Side-chain preferences of a minibinder against a Mur ligase central domain

A phenylalanine at the start of a beta strand is the landmark of this site on a Mur ligase central domain-containing protein from Bacteroidota. Both strands and the second helix of a 70-residue minibinder gather around its ring.

Target sequence: MDKSKTVILGSGVSGIGAVKLAQKKGLDIFLSDSKNIKSETKKLLSKLEVKYEESGHTENLIKDSNEIIISPGIDLRSLIKSKPSLKKKKIISEVEFASRYTNAFIIAVTGTNGKTTTSKLIYHILKNSGFNVGLAGNIGYSFSESIVENQFDYYVLEISSFQLGSYYKF

Starting design: SLRERFARIFREKPGADIIIFLVDAKNHKIISPIPYDGDDLDYEEILRKILEVIKRYREEEEEEKRRRRR

All structures here are computed, and each effect on binding is judged from the modelled interface rather than measured.

The phenylalanine is target F105. In the starting design, binder residues D17 to A25 run along the target segment from N113 back to A104, joined to it by backbone hydrogen bonds. The binder's first helix lies near target L164, and its second covers target T118, L121, I125 and L126. Each variant is made from, and compared with, the best design so far.

The first variant combines I20T, L22A and A25G, and its predicted effect is strongly negative. In the binder's first strand, position 20 only grazes the target with either residue, while A22 keeps target F105 but no longer reaches I107. In the following loop, A25 had packed against target T102 and I106 and made a backbone hydrogen bond to A104, whereas glycine merely brushes A104. The binder also shifts as a whole. Loss of hydrophobic bulk is a plausible cause, but no single mutation can be blamed.

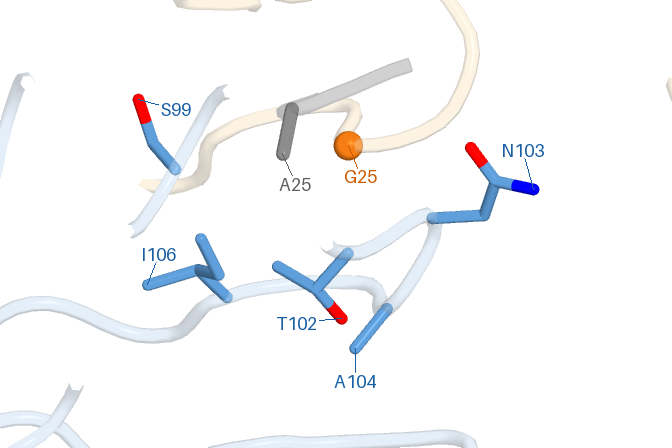
A25G is shown with the old side chain in gray, the new residue in orange and target T102, A104 and I106 in blue. Dashes in these pictures mark polar contacts in a single prediction; some don't hold up in repeat predictions, and the text doesn't count them.

F6M, in the first helix, has a neutral predicted effect. The phenylalanine rests on target T110, S161 and L164, and methionine finds no lasting partner. The contacts do not explain why this loss is tolerated. Neutral variants, like negative ones, are not carried forward.

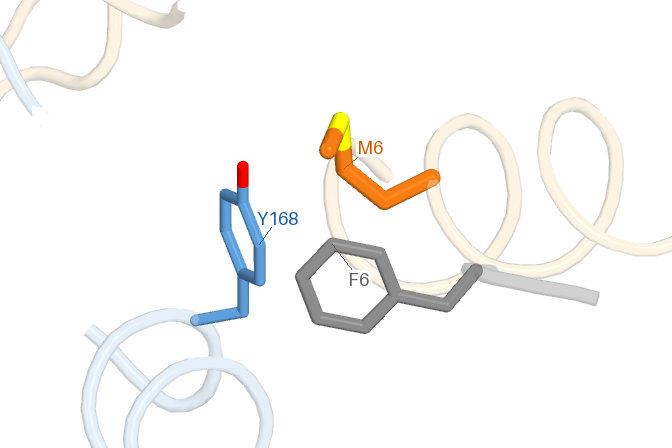
F6M is shown near target Y168, with the old binder laid onto the new pose.

For D17E, A25V and I54Y together, the predicted effect is strongly negative. Binder E17 keeps the backbone hydrogen bond to target T112 but loses the one to N113, along with aspartate's additional bond to T112. V25 touches target S99 and I106, giving up T102 and the bond to A104. Y54 still meets target F105, although binder Y57 no longer does. The strand pairing thus loosens at both ends, which may account for the result.

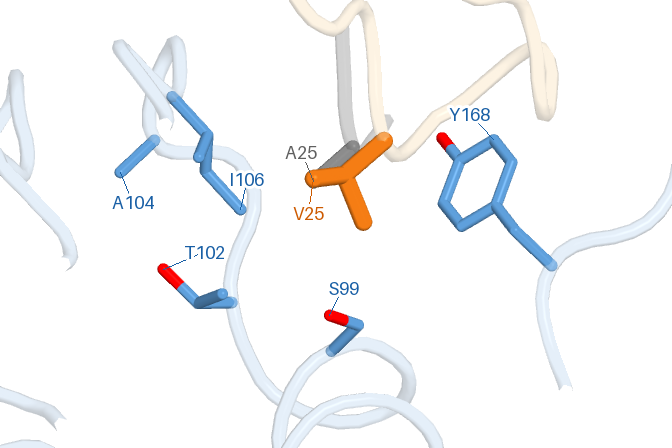
A25V is shown with target S99, T102, A104 and I106.

I30V shortens a side chain in the binder's second strand, with a neutral predicted effect. Packing against target F170 dwindles to a glancing touch, suggesting that this contact contributes little.

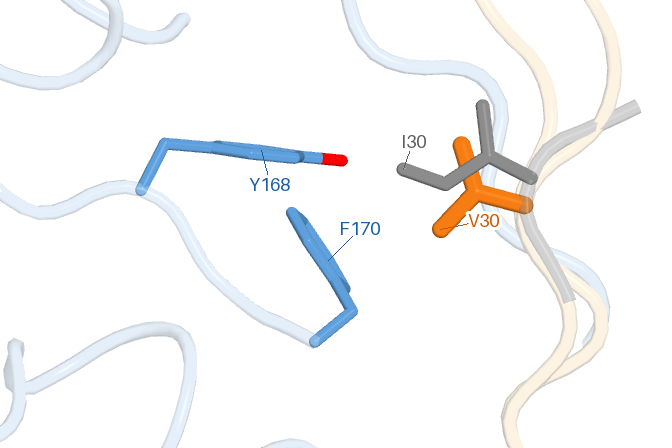
I30V is shown beside target Y168 and F170.

The next variant carries F21I, V23Y and G38L, and the predicted effect is positive. Both strand positions keep their backbone hydrogen bonds, to target A108 and I106 respectively. I21 gives up the ring's packing on target A108, T110 and L164, while Y23 lies against I106 as valine did. In a binder loop, L38 reaches target N113, where glycine had no stable contact. The first helix also gains contacts, L2 with target E96 and R3 with target Y167, as binder I30 leaves F170. The individual contributions cannot be separated, and all three mutations pass into the best design so far.

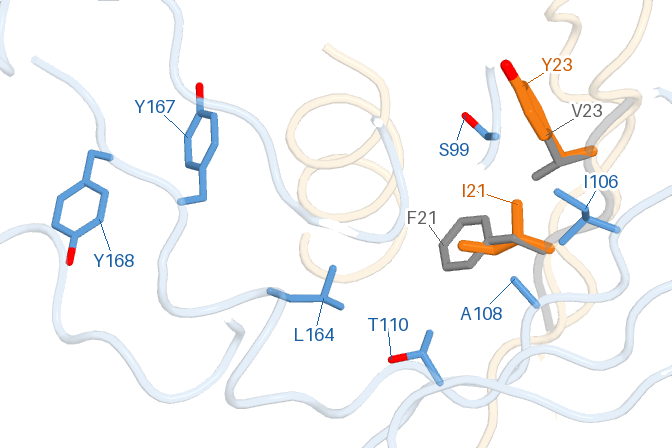
F21I and V23Y are shown with target I106, A108, T110, L164 and Y167.

With F10Y in the first helix, the predicted effect is neutral. The ring stays against target G111 and trades L164 for S161, so the added hydroxyl appears to be accommodated without benefit.

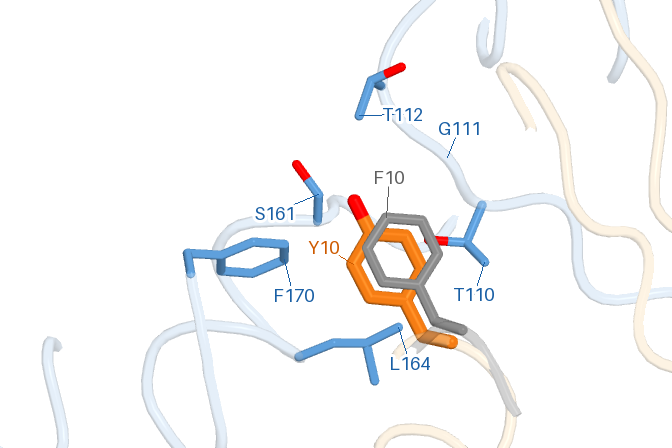
F10Y is shown among target G111, S161 and L164.

I19V, A25E and L47W have a strongly negative predicted effect. V19 preserves the backbone bond to target T110. E25 contacts target S99 in place of T102 and loses the bond to A104, and W47 in the second helix keeps target I125 but not L126. Binder I18 also loses target T118. Glycine, valine and glutamate at position 25 have each accompanied loss of the A104 bond, which suggests that alanine suits this spot, although other mutations are present every time.

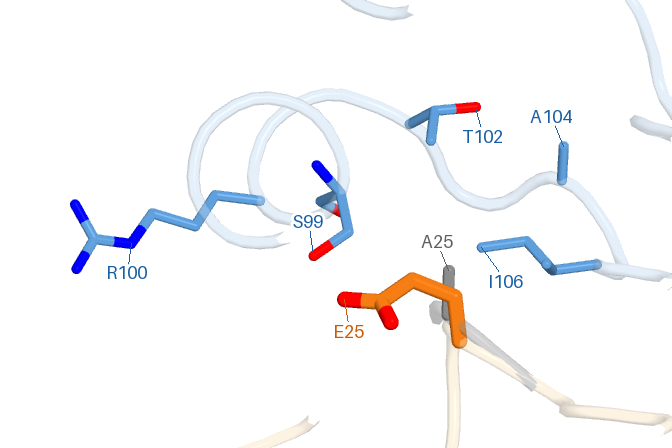
A25E is shown with target S99, R100, T102 and A104.

When L2M, R3K and I18T are combined, the predicted effect is negative. M2 loses the contact with target E96. K3 moves from target Y167 to Y168 and sits near target R77, a like charge that may repel it. Binder I18 had spread over target V109, N113, G114, K115 and T118; the smaller, polar threonine packs only on T118, though it hydrogen-bonds to the N113 backbone. Binder F6 and A7 also lose target I159 and L164, respectively. Either the charge or the reduced packing could contribute.

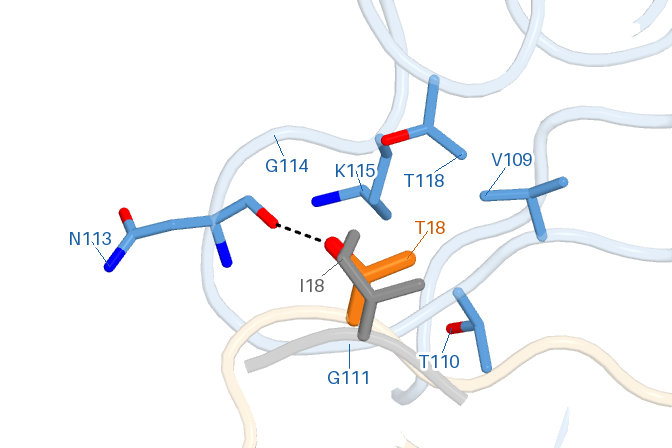
I18T is shown with target V109, N113, G114, K115 and T118.

The predicted effect of E4D, I18L and I54L is neutral. D4 gains a backbone hydrogen bond to target Y168, and L54 adds target Y154 to its contact with F105. L18 retains target G114, K115 and T118, more than threonine did, consistent with a preference for a sizeable aliphatic side chain there.

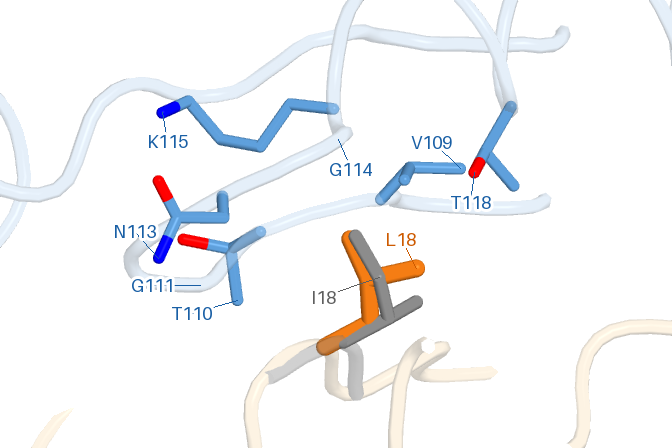
I18L is shown against target G114, K115 and T118.

A variant with I20T, L38V and I50Y gives a negative predicted effect. T20 settles against target V109 and Y50 adds target I122 to I107, but the shorter V38 hardly reaches target N113. Nearby, binder D17 loses its backbone bond to N113, and binder I18 loses V109 and T118. This end of the strand appears less well seated, perhaps because of the shorter loop side chain or the threonine hydroxyl among nonpolar neighbors.

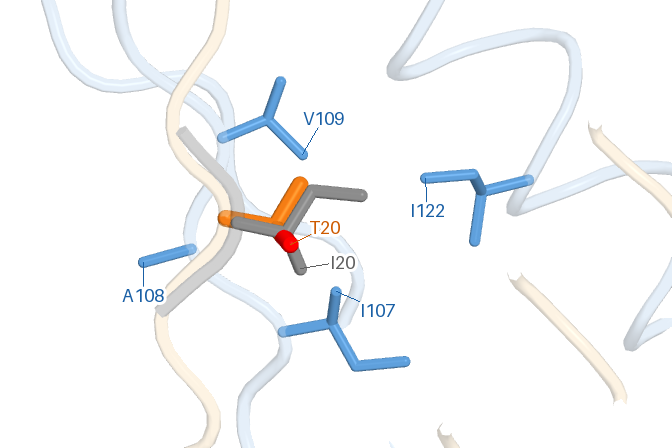
I20T is shown with target I107, A108, V109 and I122.

R11E reverses a charge in the first helix, and the predicted effect is neutral. Arginine has no persistent target contact in this design, while glutamate leans on target Y168. The sign of the charge seems to matter little here.

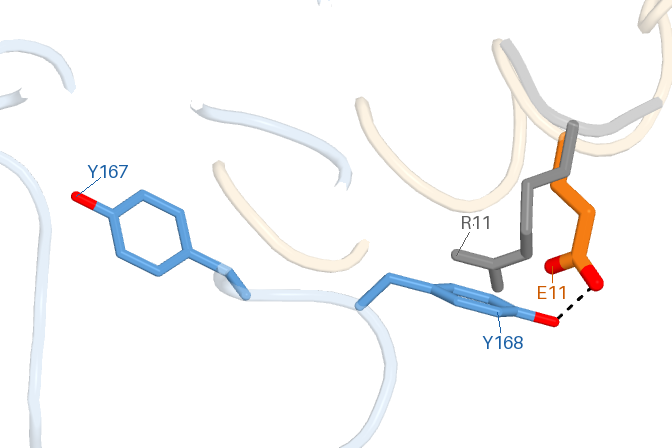
R11E is shown near target Y167 and Y168.

For L51F in the second helix, the predicted effect is also neutral. Leucine touches target F131, and the larger ring extends to L126 and Y154 as well. There is apparently room for an aromatic residue, but the broader contact brings no predicted gain.

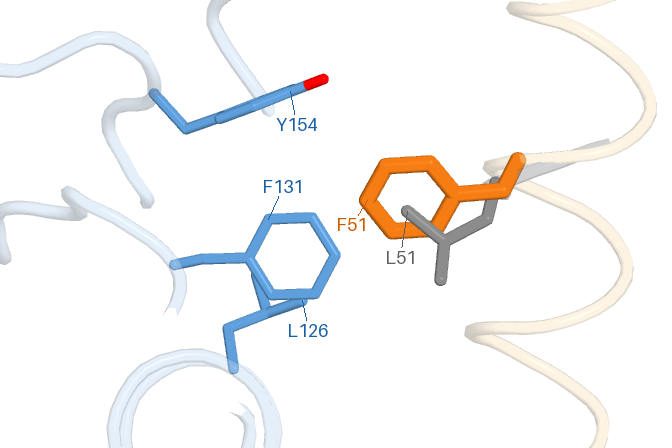
L51F is shown with target L126, F131 and Y154.

F6M, now made in the design carrying I21, Y23 and L38, again has a neutral predicted effect. Here phenylalanine contacts target A108 and I159, whereas methionine lies on L164, and binder L2 loses its backbone bond to target E96. The ring seems dispensable in both backgrounds.

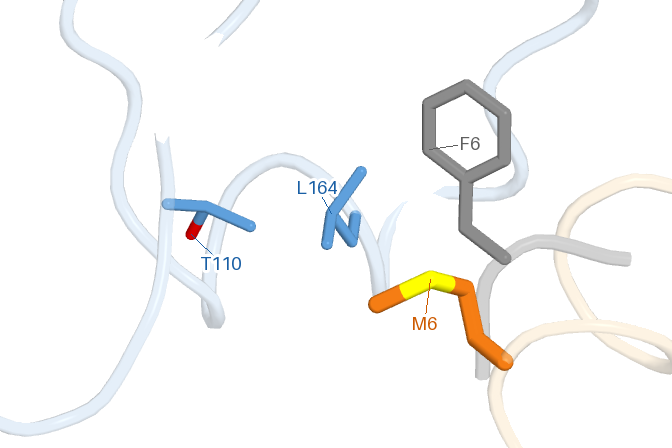
F6M is shown with target T110 and L164, with the old binder superimposed on the new pose.

L2A trims the start of the first helix, with a neutral predicted effect. The packing and backbone bond to target E96 disappear, as do the contacts of binder R3, F6 and A7 with target Y167, I159 and L164. Most of these also vanish in the L2M, R3K and I18T variant, which hints that K3 or T18 is the costlier change there.

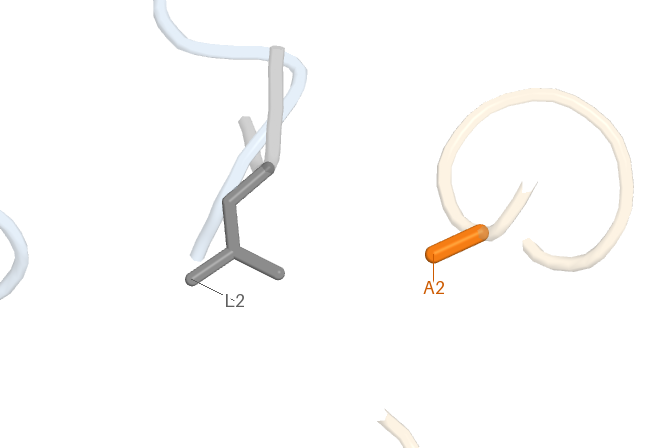
L2A is shown with the old binder laid onto the new pose and no target residue close enough to draw.

R3T, one position along, has a positive predicted effect. Arginine simply packs against target Y167. Threonine keeps that contact, packs on target S93, and hydrogen-bonds to the backbone and side chain of S93 and to E96, which also bonds to the threonine's backbone. Binder F6 gains target L164. A short side chain with a hydroxyl probably lets the helix sit close to this polar patch. The gain belongs to this lone mutation, which joins the best design so far.

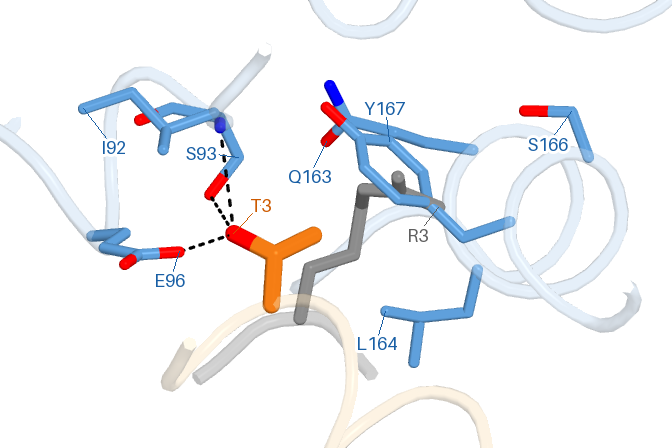
R3T is shown with target S93, E96, L164 and Y167.

Combining F10Y, L22Q and L47M yields a neutral predicted effect. Y10 exchanges target G111 for G165, and Q22 moves from target I107 to F105. Flexible M47 keeps both target I125 and L126, which tryptophan did not, and adds I122. Binder Y43 gains a hydrogen bond to target T118, while T3 no longer packs on S93. Gains and losses may offset one another.

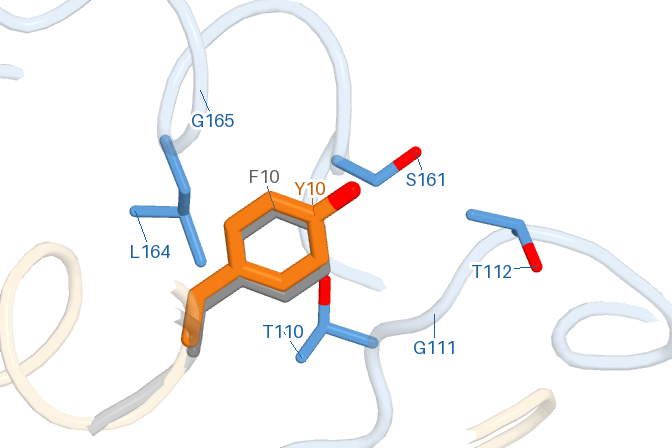
F10Y is shown with target G111, S161, L164 and G165.

With F10Y, R11E and D24S, the predicted effect is neutral. Each new residue keeps its predecessor's target partners: G111, S161 and L164 for position 10, Y168 for position 11 and F105 for position 24. The unchanged contacts fit the unchanged outcome.

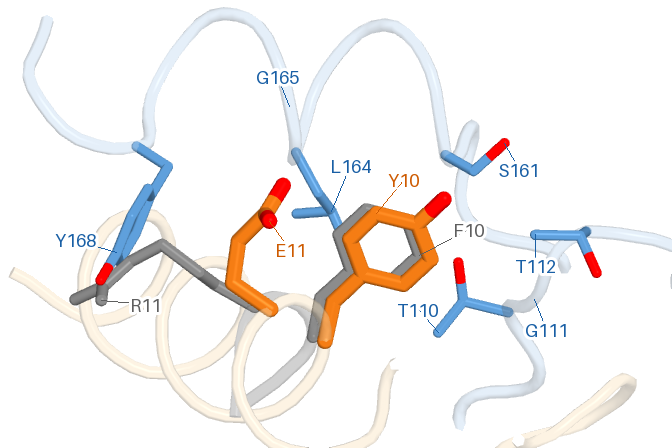
F10Y and R11E are shown with target G111, S161, L164 and Y168.

The best design overall carries R3T, F21I, V23Y and G38L. Its interface is modelled with confidence and is predicted to improve on that of the starting design.

Final design: SLTERFARIFREKPGADIIIILYDAKNHKIISPIPYDLDDLDYEEILRKILEVIKRYREEEEEEKRRRRR

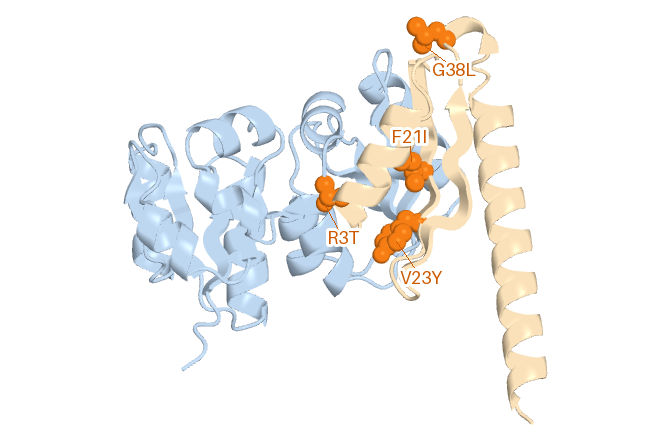
The final complex is shown with the target in pale blue, the binder in pale orange and the side chains that differ from the start as orange spheres.

The predictions favor a binder whose residues 17 to 25 pair with the target backbone all the way from N113 to A104. The preferred designs have aspartate at 17, isoleucine or leucine at 18 against target K115 and T118, isoleucine at 20 and alanine at 25 beside target T102. I21, Y23 and L38 are favored as a set. The clearest single preference is threonine at binder position 3, hydrogen-bonded to target S93 and E96. In the second helix, hydrophobic residues at 47, 50, 51 and 54 cover target I125, L126, I107, F131 and F105, with methionine tolerated at 47, phenylalanine at 51 and leucine at 54. Binder positions 2, 6, 10, 11 and 30 accept the single mutations tried.

The predictions disfavor variants that loosen either end of the paired strand. The main changes to avoid are glycine, valine or glutamate at binder position 25 and threonine at 18 or 20. Glutamate at 17, lysine at 3 near target R77, valine at 38 and large aromatics at 47, 50 or 54 also warrant caution. All of these warnings are inferred from variants with several mutations, and the most consistent of them is to keep alanine at 25, with its backbone bond to target A104.